A binder for this site on the TetR transcriptional regulator CgmR-like C-terminal domain-containing protein from Stenotrophomonas has to meet two kinds of chemistry at once: a nonpolar helical surface rich in alanine, glycine and leucine, and the charged arginines around it. All structures and binding effects described here come from a prediction model, not from laboratory measurements.

Target sequence: MSRPFPLLSTTEPANVPALASALTEFDRAVQALIAQDPDAYGRFSRAYVTAIFRACLLPPEPGAGTPRGRPDPEVAQALKQWIQAQLQLHPGEGDDHRLTAARRAAHGFWLQSMACPIDGDGQPRAARLLEGLLALTRPL

Starting minibinder: SKELFKLKKDFEELKNKLFKLWEELLEMSAKNGDFDDKVVDMILKMSDVIEEVYFGDDDEDIEKIIKKMRKVIKEAMKLIKYIKEEDEDDDDDQ

This is the structural model for those sequences.
Amino acid sequence: MSRPFPLLSTTEPANVPALASALTEFDRAVQALIAQDPDAYGRFSRAYVTAIFRACLLPPEPGAGTPRGRPDPEVAQALKQWIQAQLQLHPGEGDDHRLTAARRAAHGFWLQSMACPIDGDGQPRAARLLEGLLALTRPL
Amino acid sequence: SKELFKLKKDFEELKNKLFKLWEELLEMSAKNGDFDDKVVDMILKMSDVIEEVYFGDDDEDIEKIIKKMRKVIKEAMKLIKYIKEEDEDDDDDQ
């Protein structure tokens, strides 16, 4: 529904207002995906995976800083804390090995995209990975 | 030092191989549409090591992380080989 935005695209050390704003926008995207999803099983994990890949596949906005090397550790920590809070609201998803593998793979993809931004040659591969991870979030 | 330079070069080569195998495993699993428990467990193991690669934060740990990467790469290669051999046996008539 809402257009994905670049996830945590700042390259600066933790700027609490900018980090809080970026995480709020990401949360809004995830909650919109959850609201549209009729399948209760894996709903959060599926929304998280989708939102991460959409953010990583968008071109950087003009004038926005380019993520380099590894993500800012405070940004990464804030995202991990946000995920844990969401898992408390979606019982069972934290203990499910398949859903956990999907979320951890999406997190790894995000880390890689910060180090090596995805170009046109990488977009079809990213789309295939997304499809596979979404399949992992569906019931057997 | 020359020894540290070699360690950093090994680290980068292993990191690249780790990510390539991780992506290959995910793509193979997506093709099947049904993830085997062994594959799910390997994705989790590899994801744990990937996180240490990005957040293991000192040169003092570089040898430890290299050893973890070598171990999980070896295990992942065995699993990928096993999957490819099963795919050949399972029929590719279609």

Below, residues numbered under 60 are the binder's, and higher numbers are the target's. At the start, binder helix 1 lays W22 over A105, G108 and F109, while E23 and E27 pair with R125 and R128. Helix 2 runs past A101 and R104 and brings Y54 and F55 to L111. Each mutant is made from, and compared with, the incumbent, meaning the best design so far.

With L44->A and D48->E, predicted binding is weaker. The short alanine keeps A101 but no longer reaches T100, and E48 loses the salt bridge that aspartate makes with R104. Either loss could be responsible.

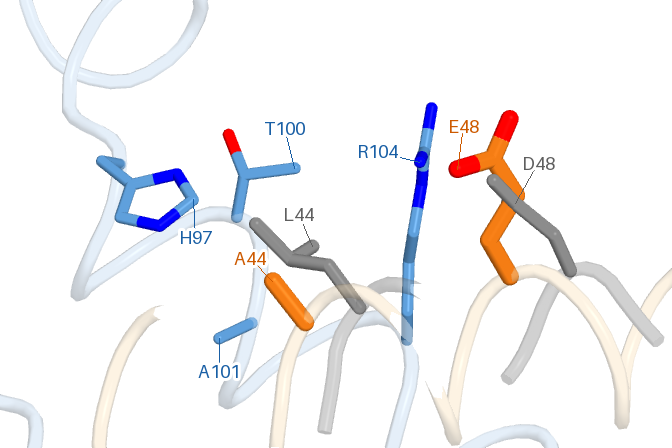
L44->A and D48->E near T100, A101 and R104, with old side chains gray, new ones orange and target residues blue. These views use one predicted model apiece and draw its polar contacts as dashes; the description keeps to bonds found in a majority of the models.

F35->R with F55->M is predicted to be neutral. Position 35 gives up its backbone hydrogen bond to R98 and its contacts with G132 and L136. The flexible M55 keeps A76 and L111 and adds P71 and P73, which may offset that loss.

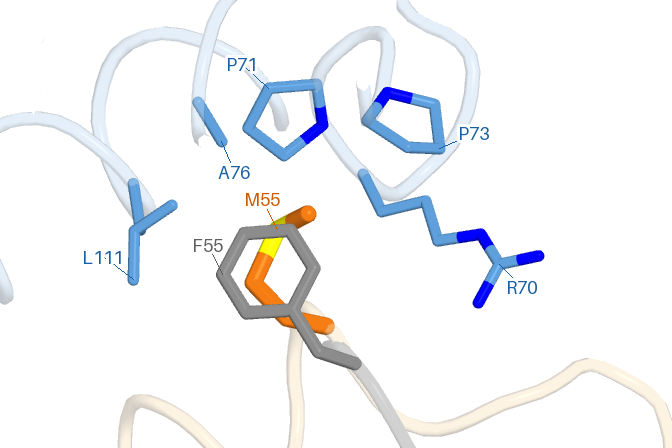
F55->M among target P71, P73, A76 and L111.

D48->Y and G56->L leave predicted binding essentially unchanged. Tyrosine rests against R104 in place of a salt bridge, and the L56 backbone forms a hydrogen bond with R70, which glycine only grazes. The starting design remains the incumbent.

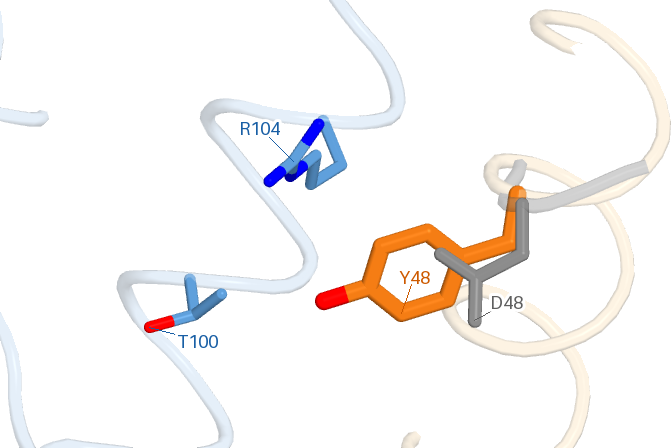
D48->Y beside target T100 and R104.

The mutant with L26->I and G56->F is more likely to bind, by the model. Isoleucine stays on L129 and trades A105 for L133, so its branched shape may suit this pair of leucines. F56 gains a backbone hydrogen bond to R70, though L56 makes that bond in a neutral mutant. Both mutations are carried forward.

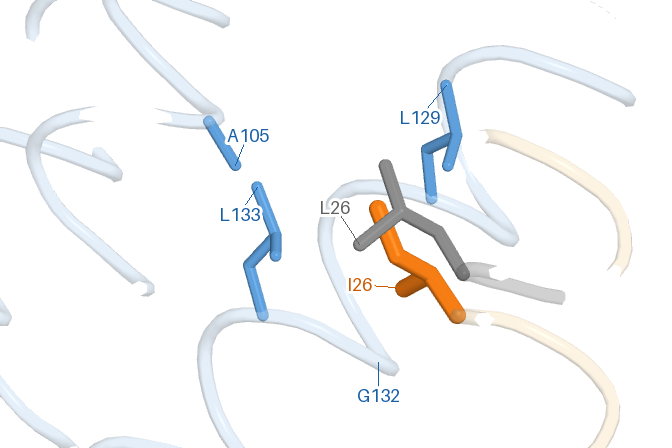
L26->I with target A105, L129, G132 and L133.

Predicted binding is reduced by I26->V and E27->D, so neither is kept. Each side chain is one carbon shorter. Valine still meets L129 and L133, and aspartate still pairs with R128 but no longer lies against it, suggesting that reach matters as well as charge.

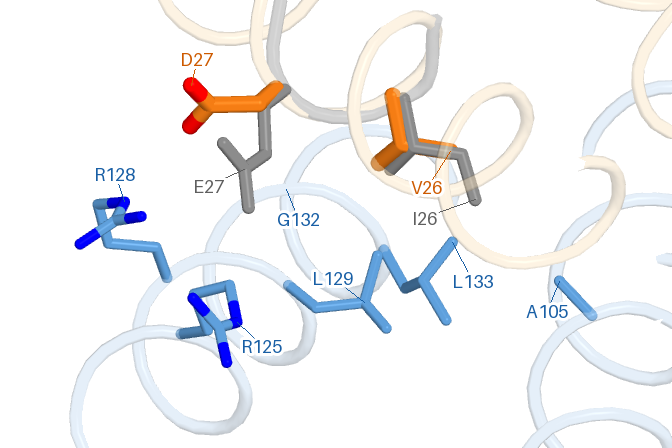
I26->V and E27->D facing target R128, L129 and L133.

Together, E23->S and A30->P are predicted to be beneficial and join the incumbent. The local contacts do not explain this: serine loses the R125 salt bridge, and proline loses alanine's contact with G132. Nearby, the backbone hydrogen bond to R98 passes from F35 to G33, and D34 reaches L140, so the rigid proline may be reshaping the loop.

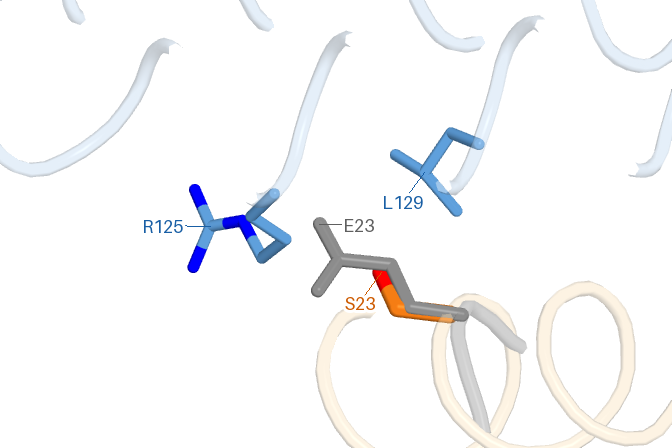
E23->S next to target R125 and L129.

With F19->M, D34->K and D48->E, predicted binding is stronger, and this mutant becomes the incumbent. Methionine keeps the Q112 contact, while lysine lets go of L140. The longer E48 both pairs with R104 and lies along it, which it fails to do when accompanied by A44. Elsewhere, W22 regains G108, and S29 settles against G132 and L136. No single mutation can be credited.

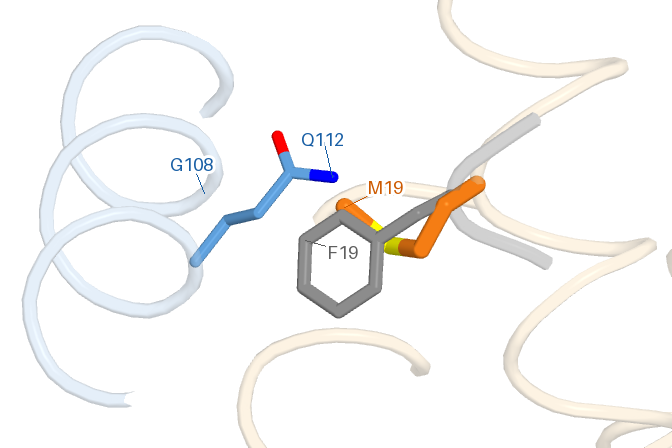
F19->M near target G108 and Q112.

W22->F, I50->M and Y54->A make the design far less likely to bind, by the model. The smaller ring at 22 leaves G108 and F109 for L129 and L133, and A54 loses Q112 and A115. M50 gains a hold on A105 and G108, but the binder shifts, plausibly because two large aromatic anchors have shrunk.

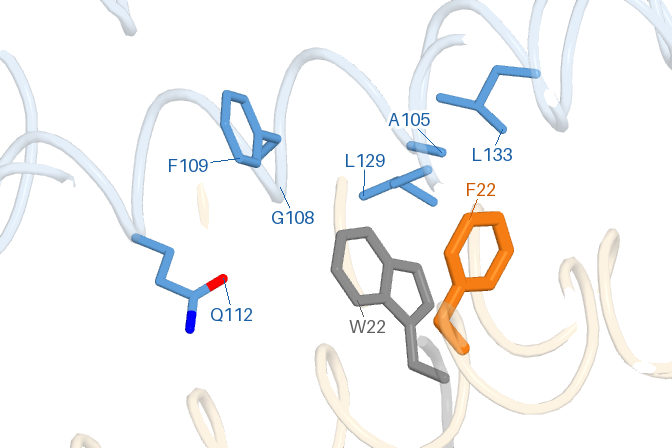
W22->F amid target A105, G108, F109, L129 and L133.

The pair S29->Y and D57->Y is predicted to be deleterious. Y29 touches A135 instead of G132 and L136, perhaps because its ring cannot fit where serine does. Y57 makes fuller contact with R70 than aspartate, apparently without compensating.

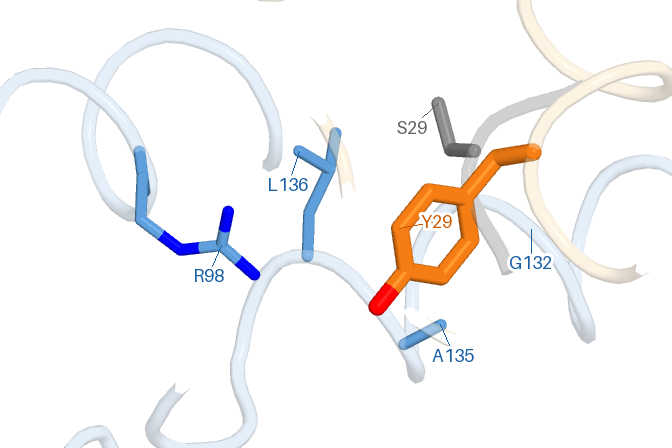
S29->Y beside target G132, A135 and L136.

After S23->R, D41->M and F55->L, predicted binding is about the same, and the incumbent stays. R23 replaces a hydrogen bond to R125 with packing against R125 and L129, bringing two positive charges close. M41 likewise trades a hydrogen bond for packing at H97, and L55 keeps P71 and L111 while exchanging A76 for R70. The gains and losses may cancel.

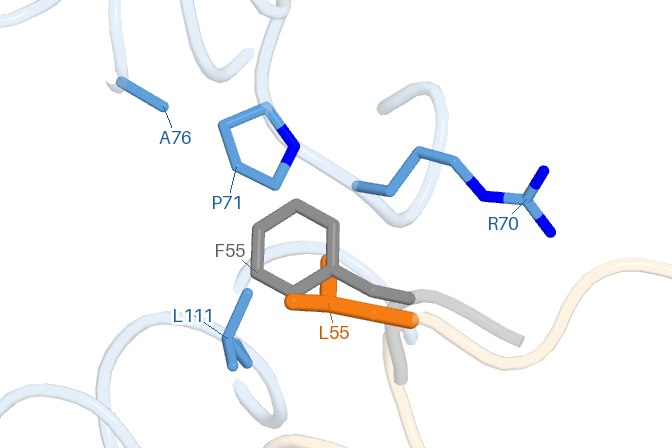
F55->L with target R70, P71, A76 and L111.

Predicted binding is much weaker with W22->V, L44->N and F56->Q. Valine only brushes A105, where tryptophan covers A105, G108 and F109. Polar N44 leaves A101 and R104 to form a hydrogen bond with H97, and the binder moves. Q56 preserves the backbone bond to R70, which points to the lost nonpolar packing at 22 and 44 as the likelier cause.

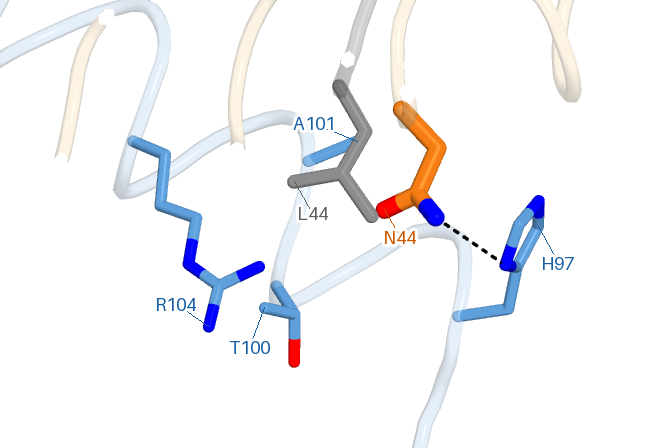
L44->N near target H97, A101 and R104.

S23->T, D36->E and S47->L are predicted to be strongly deleterious in combination. T23 loses the hydrogen bond to R125, and E36 keeps the R98 salt bridge while moving from L140 to L136. L47 still touches R104, but neighbouring E48 loses its salt bridge there, possibly because leucine crowds the arginine.

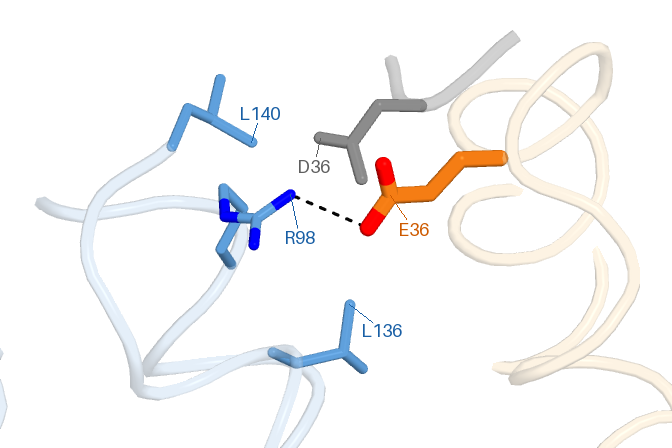
D36->E among target R98, L136 and L140.

S29->D with N32->T greatly reduces predicted binding. D29 loses G132 and L136, and T32 loses asparagine's marginal contact with L136. P30 also parts from A135, and D36 from L140. A carboxylate is costly to bury against nonpolar surface, which may explain why this stretch loosens.

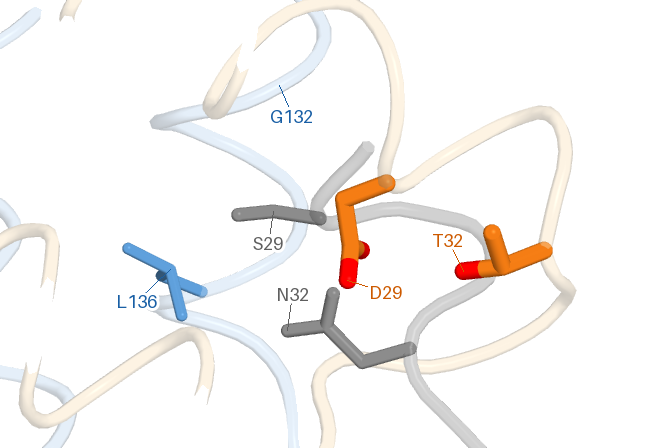
S29->D and N32->T near target G132 and L136.

By the model, the I26->W and L44->W mutant is much less likely to bind. W26 keeps L129 and L133 but loses G132. W44 keeps A101, leaves R104, and gains T100 and a hydrogen bond to H97. The binder is displaced and the salt bridge from E27 to R128 breaks, suggesting that one or both rings are too bulky.

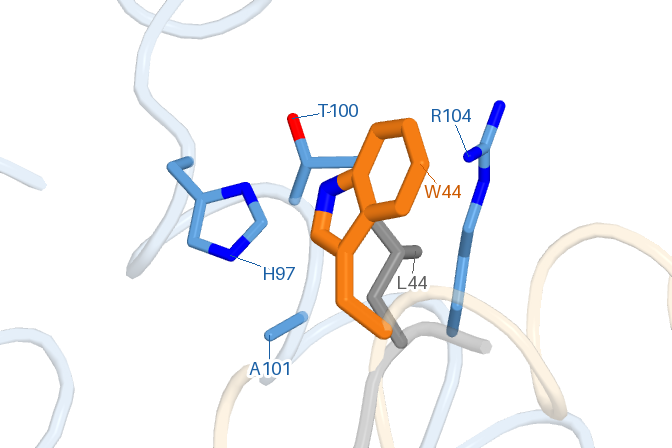
L44->W facing target H97, T100, A101 and R104.

With S29->K and Y54->N, predicted binding is sharply reduced. Lysine finds no lasting replacement for serine's contacts with G132 and L136. The small, polar N54 retains L111 but not Q112 or A115. The salt bridge from D36 to R98 also goes, so both ends of the interface lose contacts.

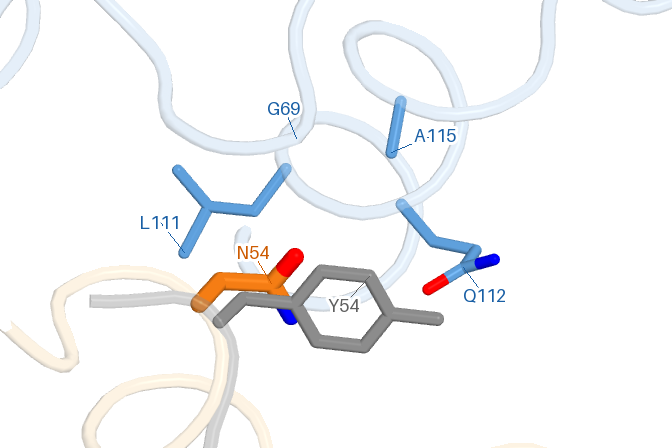
Y54->N beside target L111, Q112 and A115.

E48->D and Y54->L give far weaker predicted binding. Aspartate keeps the R104 salt bridge without glutamate's packing. Leucine stays on L111 but turns from Q112 and A115 toward P71, H107 and W110. The binder repositions, with I26 losing G132 and L133, so hydrophobicity alone seems insufficient at 54.

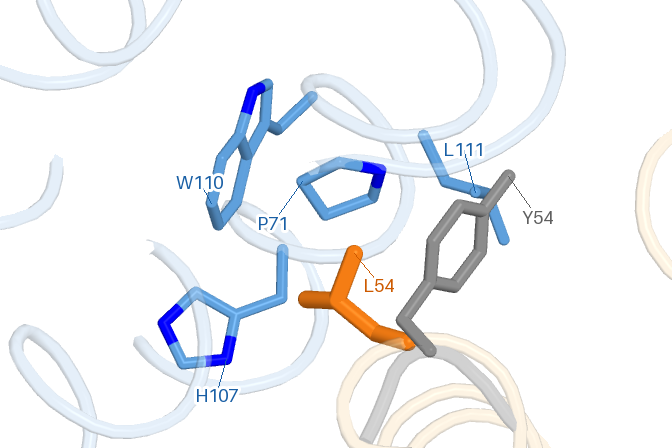
Y54->L near target P71, H107, W110 and L111, with the old binder overlaid on the new pose.

The best design overall carries F19->M, E23->S, L26->I, A30->P, D34->K, D48->E and G56->F. Its predicted binding is greatly improved over the start, and its interface is modelled with confidence.

Final sequence: SKELFKLKKDFEELKNKLMKLWSELIEMSPKNGKFDDKVVDMILKMSEVIEEVYFFDDDEDIEKIIKKMRKVIKEAMKLIKYIKEEDEDDDDDQ

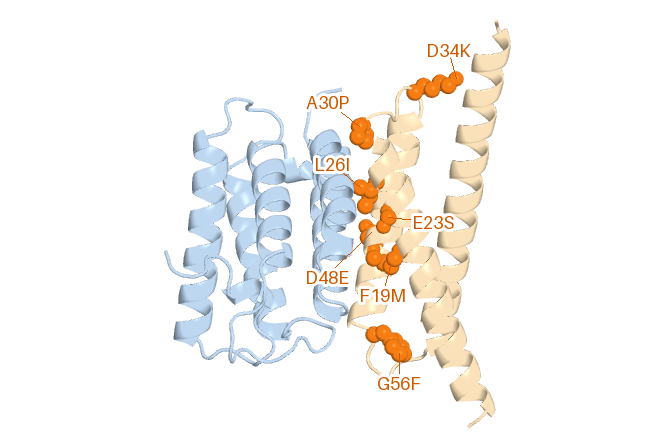
The final complex, with the target pale blue, the binder pale orange and side chains that differ from the start as orange spheres.

The predictions favor two large aromatic anchors on the binder: W22 over target A105, G108 and F109, and Y54 across L111, Q112 and A115. They also favor medium aliphatic side chains, with I26 on L129, G132 and L133 and L44 on A101 and R104, and a small, uncharged S29 against G132 and L136. Acidic residues meet the surrounding arginines: E27 at R128, D36 at R98, and E48 and E51 at R104. Position 55 appears to accept several nonpolar side chains, and 56 holds R70 through its backbone.

Because the mutations come in groups, each preference is an inference. On that basis, the predictions argue against shrinking either aromatic anchor, putting charge or bulk at 29, introducing tryptophans at 26 and 44, making 44 small or polar, and crowding target R104 from position 47.